Mutations in a nanobody modelled against a bacterial BrnT family toxin

The nanobody covers a surface of the toxin where a short strand and its neighbouring loops lie alongside a helical region, presenting aromatic side chains among charged and polar ones. The structures are computed, as is every judgement about binding, and none rests on experiment.

Target sequence: MTGLRGKRWYFFVWDDDNEFHLSEHGVRFWEAEEVFFNPYVITPNKKKHGPNRYRIDGKTNGGRRLRLIFEDLGSSTARIITGWDL

Starting nanobody sequence: QVQLVESGGGLVQPGGSLRLSCAASGSISNILIVGWYRQAPGEQRESVASMFSNGSTDYADSVKGRFTISRDNAKNTVALQMNSLKPEDTAVYYCHAIVRRGREYVEYWGQGTQVTVSS

Computed backbone of the complex, before any changes:
């Protein structure tokens, strides 16, 4: 884990595309955000989604286990691209 | 407005211990993450230890087994017990909190406390 230790994301970019992709898996935007504020594991996701994209595995406040793919935009900002139940 | 205040820094010999404390100067609710960061001269600020609202903790590999984050519910403070200190732990240590305020996430930083580990 090469440079993400201790990095946190507090701002999220939402548009119709990423909300739609999440909704296709029954994931609401606020559920996706919650994953970043509960214990999580991040791994690089280089092959499928390009640079600056990562997998985050964690739980919503309700205990739902999710995997999200997000893009790190810098300045504590993330764009969550898609996600699904684990 | 809320202000985080650190205490407990100082000069200590290698192998020694220090206990840092962080208190809020105002009312804070809905804390999502609270923790400690550190920054040595010429380096980027790095996370040392974090505590989530459910009590789970996360530590930098370089401090695992030596540092312990804890919360004192009676005093509403957060502490970092630092044992087996090494010269590499020399840095300014900052208290950090992320809270939810309405629909927003708000970040608070302390002003920092110096920890120096030297013979």
């Amino acid at each position: 884990m090469t440079g993400l230790r201790g990095k946190r994301w507090y701002f999220f970019v939402w548009d119709d595309d990423n909300e739609f992709h999440l909704s296709e898996h029954g994931v609401r935007f606020w559920e996706a955000e919650e994953v970043f504020f509960n214990p999580y594991v991040i791994t690089p996701n280089k092959k499928k989604h390009g640079p600056n994209r990562y997998r985050i595995d964690g739980k919503t406040n309700g205990g739902r286990r999710l995997r999200l793919i997000f893009e790190d935009l810098g300045s504590s900002t993330a764009r969550i691209i898609t996600g699904w139940d684990l | 407005q809320v202000q985080l205040v650190e205490s407990g820094g100082g000069l200590v010999q290698p192998g020694g211990s220090l206990r840092l404390s962080c208190a809020a100067s105002g009312s804070i609710s809905n804390i999502l993450i609270v923790g400690w960061y550190r920054q040595a001269p010429g380096e980027q600020r790095e996370s040392v230890a974090s505590m989530f609202s459910n009590g789970s903790t996360d530590y930098a590999d370089s401090v695992k087994g030596r540092f312990t984050i804890s919360r004192d519910n009676a005093k509403n403070t957060v502490a970092l017990q630092m044992n087996s200190l090494k010269p590499e732990d020399t840095a300014v240590y900052y208290c950090h909190a992320i809270v939810r305020r309405g629909r927003e996430y708000v970040e608070y930083w302390g002003q920092g406390t110096q920890v120096t580990v030297s013979s």

Residues are numbered sequentially along each chain, not by an antibody scheme. In the starting model, binder Leu32, Ile33, Phe52, Ile98 and Tyr105 gather around target Phe37, while binder Ile98, Tyr105 and Glu107 meet target Tyr10. Each round mutates one binder residue in the running best, initially the starting sequence.

In round 1, Ser53→Pro is predicted to destabilize the complex. This CDR2 serine has no persistent contact with the target, and the variant cannot be placed with confidence, so contacts offer no explanation. Proline restricts the backbone and may distort the loop beside binder Phe52.

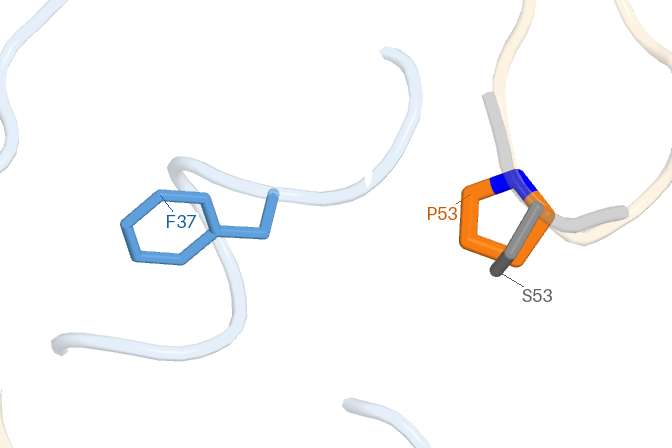
Ser53→Pro laid onto the earlier pose near target Phe37, with the old side chain in gray, the new one in orange and target residues in blue. The close-ups each come from a single predicted structure, whose polar contacts are dashed; a bond that most other predictions lack is treated as absent in the text.

Round 2 tests Glu107→Tyr, and predicted affinity decreases sharply. The CDR3 glutamate hydrogen-bonds to target Tyr10 and lies against it, whereas the variant has no reliable binding geometry. A second bulky ring may be hard to accommodate beside the target's tyrosine.

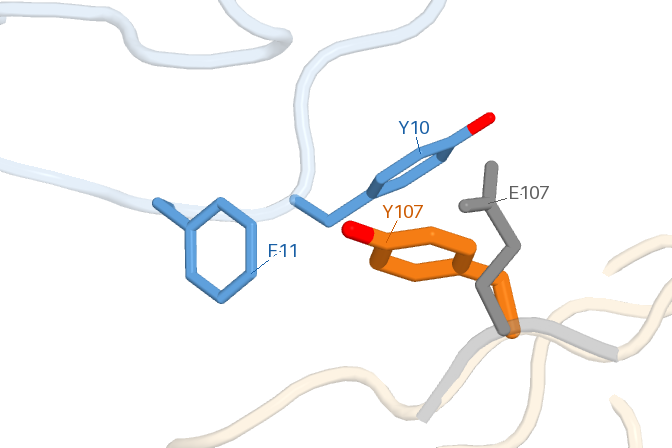
Glu107→Tyr superimposed on the earlier pose, with target Tyr10 and Phe11.

Ser50→Tyr, in round 3, leaves predicted affinity essentially unchanged. This CDR2 position trades a hydrogen bond to target Arg8 for packing against the same residue. Binder Tyr37 shifts its hydrogen bond from the target Gly6 backbone to target Tyr10, and binder Ser47 forms a backbone bond with Gly6. Target Tyr10 also gains contact with binder His96 but loses its packing with binder Tyr105 and its bond to binder Glu107. These exchanges seem to balance, and the running best keeps serine.

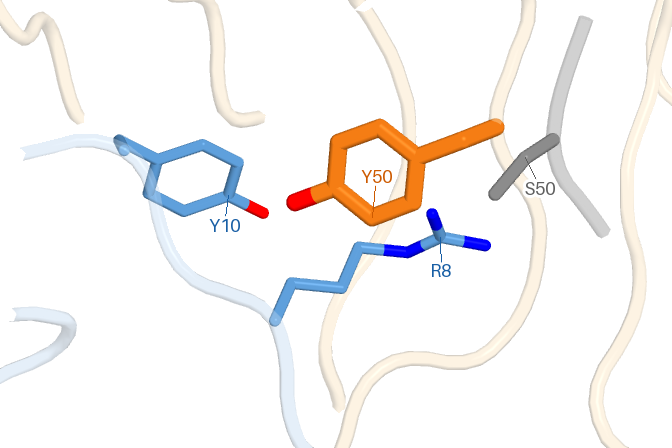
Ser50→Tyr with target Arg8 and Tyr10.

In round 4, Ser50→Gly is predicted to be severely damaging. Glycine has no hydroxyl to offer target Arg8, and the model settles on no dependable arrangement. Since tyrosine is tolerated without that hydrogen bond, the likelier problem is the absence of any side chain, which may leave a gap or loosen the start of CDR2.

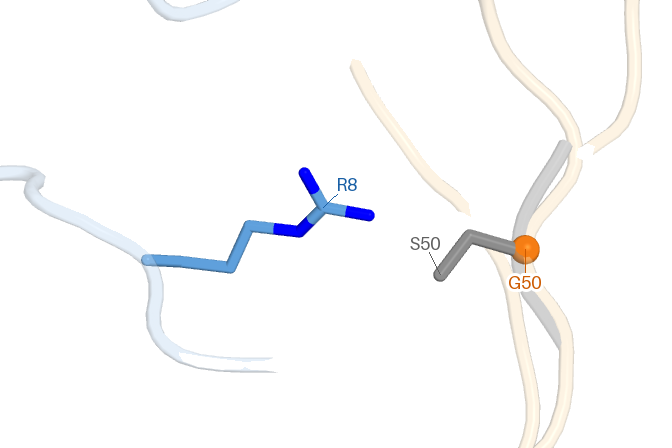
Ser50→Gly overlaid on the earlier pose beside target Arg8.

Round 5 introduces Ile98→Phe, which is predicted to destabilize the complex greatly. The CDR3 isoleucine touches both Tyr10 and Phe37 of the target, while the variant's placement is uncertain. Phenylalanine is also hydrophobic, but its long, rigid side chain probably overfills the space by those rings.

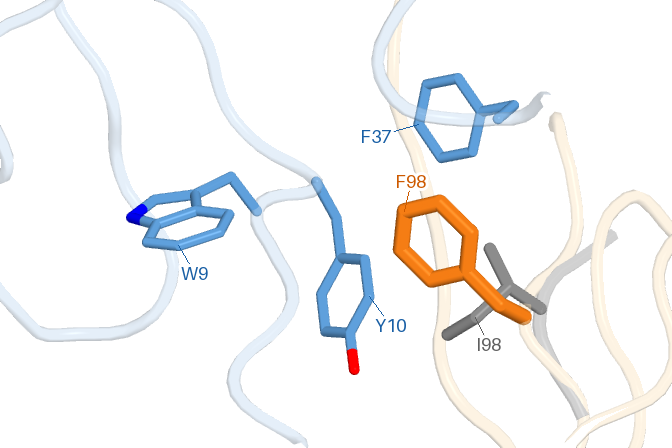
Ile98→Phe laid onto the earlier pose, with target Trp9, Tyr10 and Phe37.

With Tyr105→Arg in round 6, predicted affinity decreases. This CDR3 tyrosine rests against target Tyr10, Phe12 and Phe37 and hydrogen-bonds to target Glu33. Arginine could in principle pair with that glutamate, but no convincing complex emerges. A long, charged side chain may sit poorly in such aromatic surroundings.

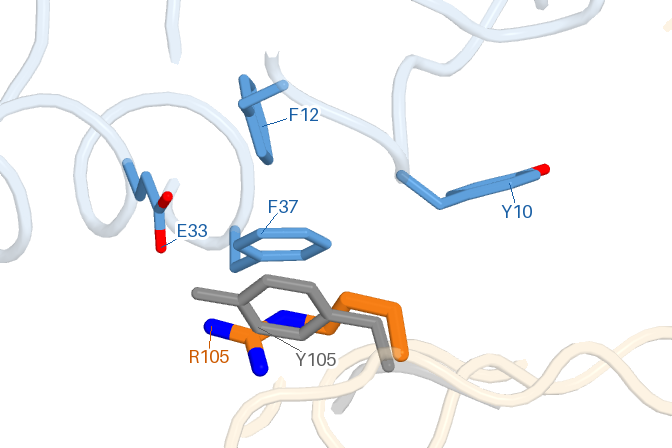
Tyr105→Arg superimposed on the earlier pose among target Tyr10, Phe12, Glu33 and Phe37.

Phe52→Gly, the mutation in round 7, is predicted to be highly damaging. The CDR2 phenylalanine covers target Phe37, Asn38 and Pro39, and without it the nanobody has no well-defined position. Removing the side chain presumably uncovers this patch and makes the loop more flexible.

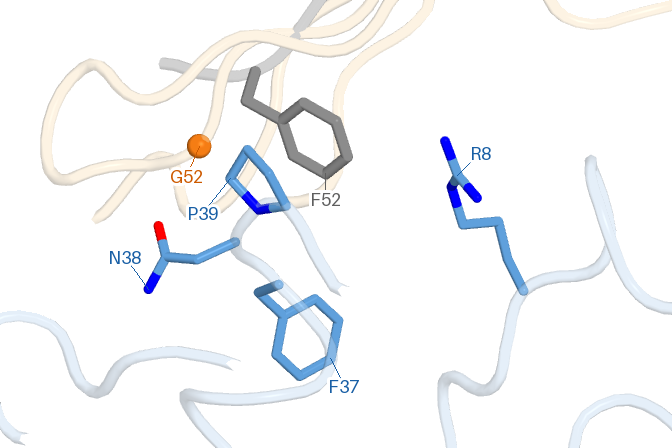
Phe52→Gly with target Arg8, Phe37, Asn38 and Pro39.

In round 8, Asp58→Ala lowers predicted affinity. The CDR2 aspartate only grazes target Arg8, and the variant yields no trustworthy model of the complex. Opposite charges attract even without close contact, so alanine may forfeit a useful pull on the arginine.

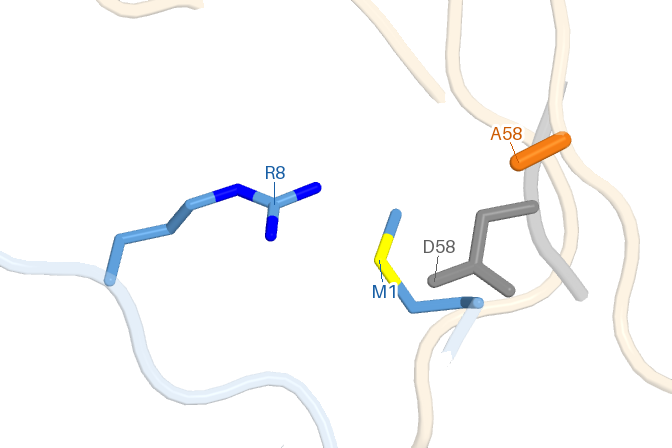
Asp58→Ala with target Met1 and Arg8.

Round 9 makes the mutation Tyr105→Asn, which is predicted to stabilize the complex. The tyrosine's aromatic packing and its bond to target Glu33 give way to a hydrogen bond with the target Tyr10 backbone and contact with target Phe11. Around Tyr10, binder Ile33 and His96 gain packing, binder Tyr37 redirects its hydrogen bond there from the target Gly6 backbone, and binder Glu107 disengages. A short amide is well suited to bonding with exposed backbone, and it may let the nanobody settle more closely against the strand. The running best now carries Asn105.

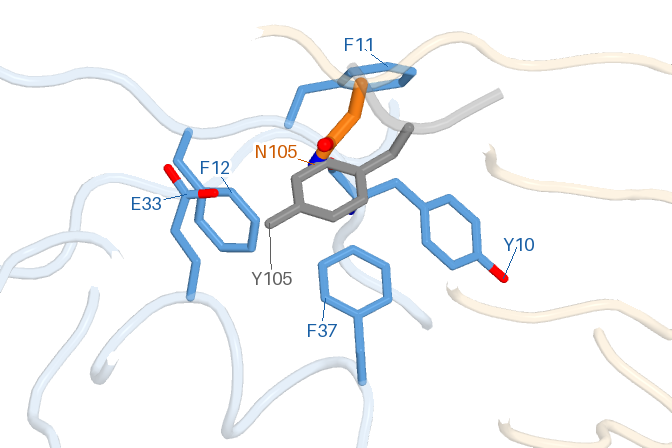
Tyr105→Asn among target Tyr10, Phe11, Phe12, Glu33 and Phe37.

In round 10, Leu32→Val is predicted to be damaging. Both side chains at this CDR1 position touch target Phe37, but with valine, binder Ile98 loses Phe37 and binder Phe52 loses target Pro39. The longer leucine appears to help hold the surrounding hydrophobic cluster in place.

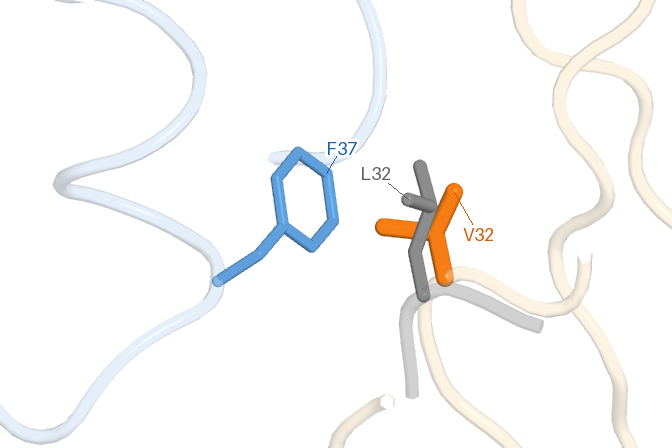
Leu32→Val against target Phe37.

Predicted affinity increases with Asn54→Leu in round 11. The CDR2 asparagine makes only marginal contact with target Asn38, whereas leucine lies against target Asn61. Elsewhere, binder Asn105 gains a hydrogen bond to target Glu33, and binder Ser50 gives up its bond to target Arg8. Leucine plausibly extends the covered surface, although the shifts elsewhere may also contribute. Leu54 joins Asn105 in the running best.

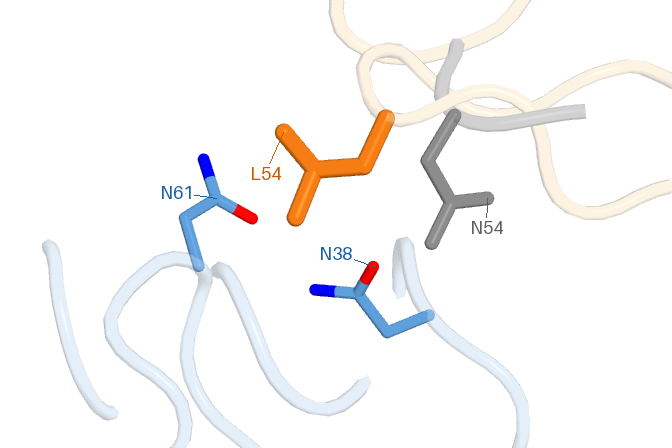
Asn54→Leu with target Asn38 and Asn61.

Round 12 examines Ile98→Val, which is predicted to be tolerated, with no clear gain or loss. Valine keeps the contact with target Tyr10 but no longer reaches target Phe37. Taken with the phenylalanine result, this suggests that the site accepts a little less bulk more readily than more. Isoleucine is retained.

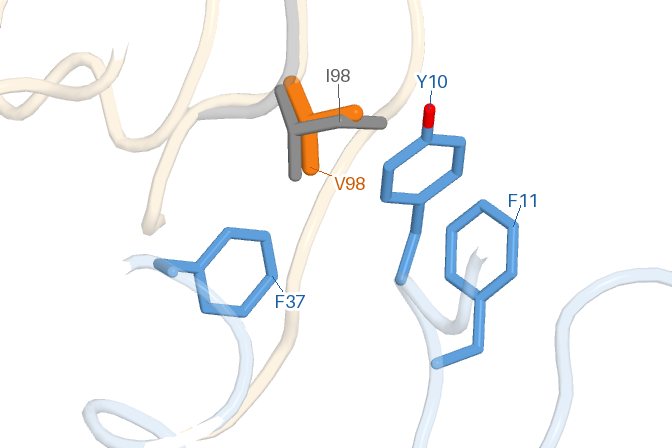
Ile98→Val with target Tyr10, Phe11 and Phe37.

His96→Ile, in round 13, is predicted to destabilize the complex substantially. Histidine and isoleucine both meet target Tyr10 from the base of CDR3, so the contacts do not account for the difference. The flat, polar imidazole may fit the tyrosine, or support the loop, in a way that a branched aliphatic group cannot.

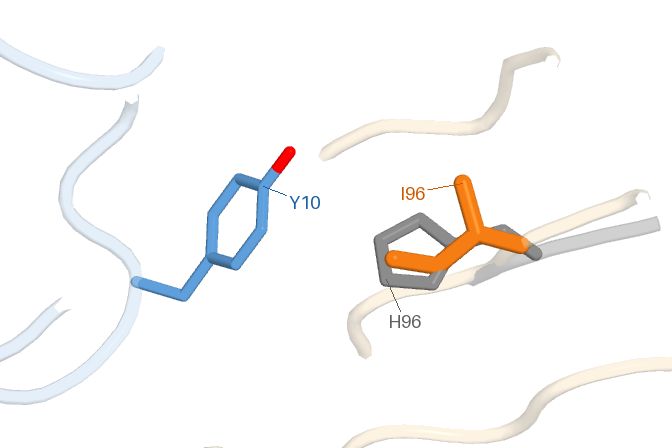
His96→Ile beside target Tyr10.

In round 14, Phe52→Ile causes a large decrease in predicted affinity. Isoleucine still touches target Phe37 and Asn38, and binder Ser50 regains its bond to target Arg8. However, binder Leu54 loses target Asn61, binder Ser56 loses target Pro39, and binder Asn105 loses its bond to target Glu33. Branching close to the backbone may alter how CDR2 sits, with effects that spread across the interface.

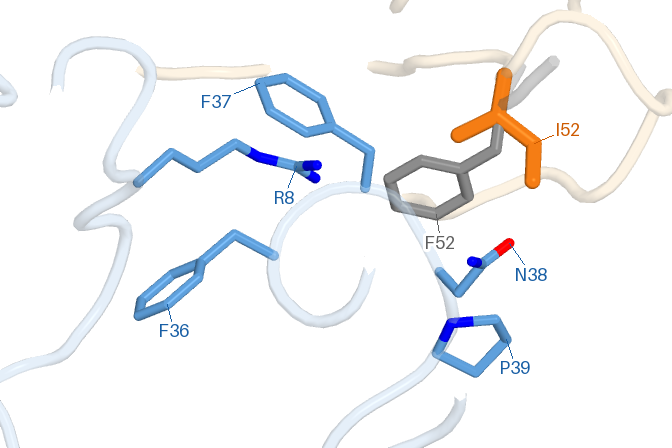
Phe52→Ile with target Arg8, Phe36, Phe37, Asn38 and Pro39.

Round 15 brings Leu54→Thr, and the complex is predicted to be destabilized. Threonine forms a hydrogen bond with target Asn38 but gives up leucine's packing on target Asn61. Both polar residues seen here fare worse than leucine, which suggests that nonpolar coverage is worth more than a hydrogen bond that water could also supply.

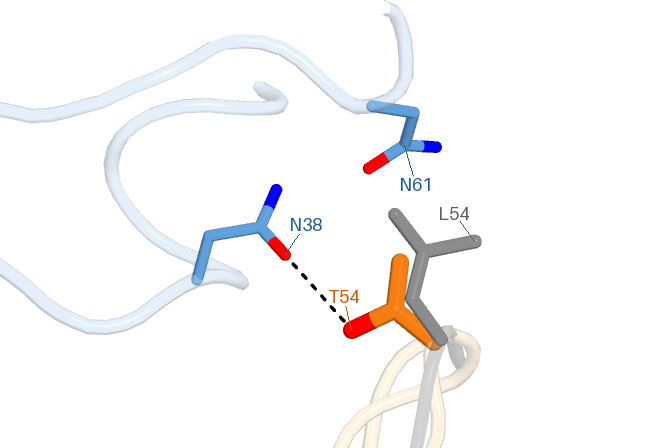
Leu54→Thr with target Asn38 and Asn61.

Asn105→Ser, in round 16, is predicted to be very damaging. Serine preserves the hydrogen bond to the target Tyr10 backbone and touches target Phe11, but it lacks the bond to target Glu33. It may be too short to span the strand and the helix. That is probably only part of the explanation, because asparagine was already favored in round 9 without the Glu33 bond.

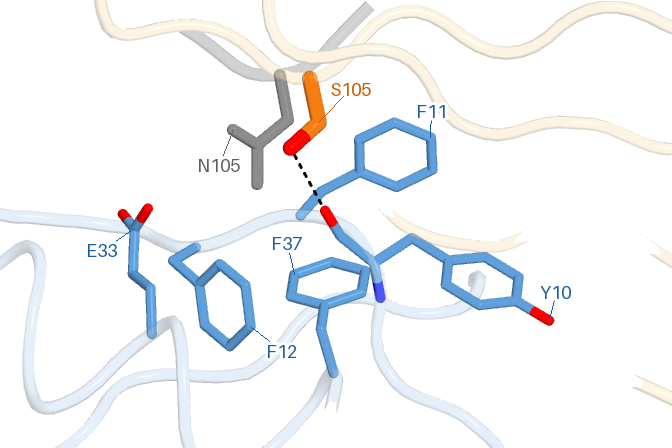
Asn105→Ser among target Tyr10, Phe11, Phe12, Glu33 and Phe37.

In round 17, Phe52→Gln is predicted to be roughly neutral. Like phenylalanine, glutamine lies against target Phe37 and Asn38, and it adds a hydrogen bond to the Phe37 backbone, while binder Ser50 again bonds to target Arg8. An aromatic ring therefore seems dispensable. Phenylalanine and glutamine both reach outward to a flat end group, a shape that glycine and isoleucine lack. The running best keeps Phe52.

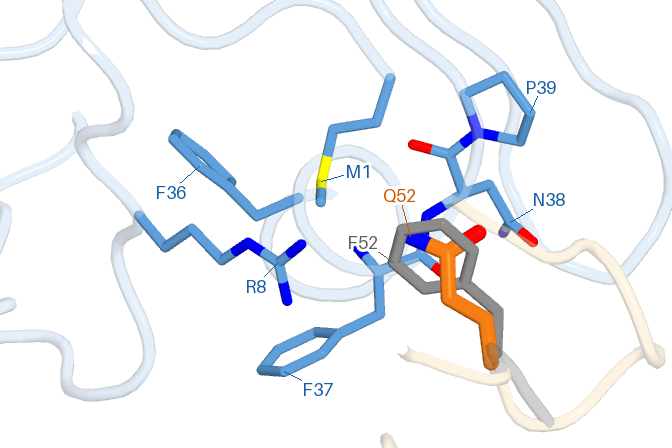
Phe52→Gln with target Met1, Arg8, Phe36, Phe37, Asn38 and Pro39.

With Asn105→Glu in round 18, predicted affinity decreases steeply. Glutamate contacts target Phe11 and Phe12 but loses the hydrogen bonds to the target Tyr10 backbone and Glu33, and it brings a negative charge close to Glu33. Repulsion and the lack of a hydrogen-bond donor are the likely causes. A new salt bridge between binder Asp61 and target Arg5 does not make up the loss.

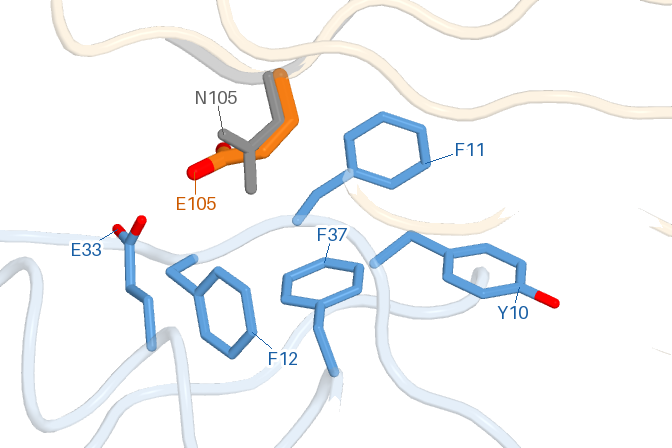
Asn105→Glu among target Tyr10, Phe11, Phe12, Glu33 and Phe37.

Round 19 tests Asp58→Ser, which is predicted to be damaging. In the running best, the aspartate forms a salt bridge with target Arg8, and serine replaces this with an uncharged hydrogen bond. Together with the alanine result, this suggests that the negative charge itself matters.

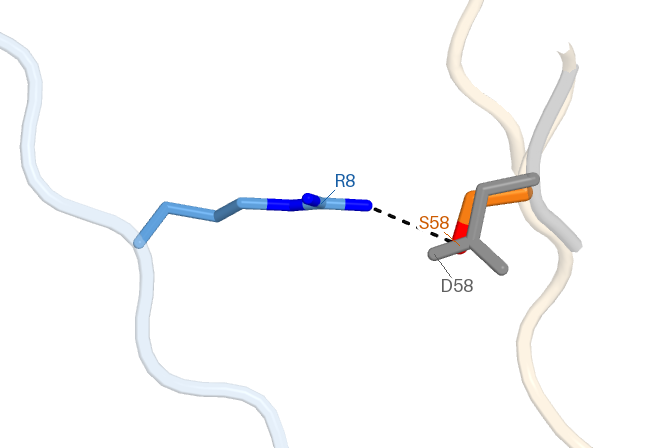
Asp58→Ser beside target Arg8.

The best design overall carries Asn54→Leu and Tyr105→Asn. Its predicted binding is far better than that of the starting nanobody, although the modelled interface is only moderately confident.

Final nanobody sequence: QVQLVESGGGLVQPGGSLRLSCAASGSISNILIVGWYRQAPGEQRESVASMFSLGSTDYADSVKGRFTISRDNAKNTVALQMNSLKPEDTAVYYCHAIVRRGRENVEYWGQGTQVTVSS

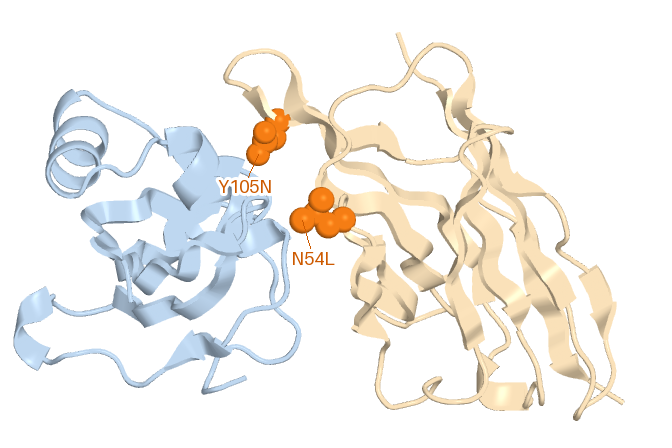
The whole final complex, with the target in pale blue, the binder in pale orange and the side chains that differ from the start as orange spheres.

The predictions favor a binder that fits closely around target Tyr10 and Phe37. On the binder, this calls for leucine rather than valine at position 32, isoleucine or valine at 98, and histidine rather than isoleucine at 96, with Ile33 and Tyr37 completing the modelled contacts. Position 52 suits an extended, flat-ended side chain, either phenylalanine or glutamine, over target Phe37 and Asn38. Binder position 105 favors asparagine, a compact neutral amide that can bond to both the target Tyr10 backbone and Glu33. Toward the edges, the predictions prefer leucine at binder position 54 against target Asn61 and a negative charge at 58 facing target Arg8. Binder Arg100 and Arg103 form salt bridges with target Glu33 and Glu19, respectively, and both rest on target Phe29, but their importance is untested.

The predictions disfavor glycine at binder positions 50 and 52, isoleucine at 52, proline at 53, and aromatic bulk at 98 or 107. At 105 they disfavor the smaller serine and either charged residue tried, with glutamate placing like charge beside target Glu33.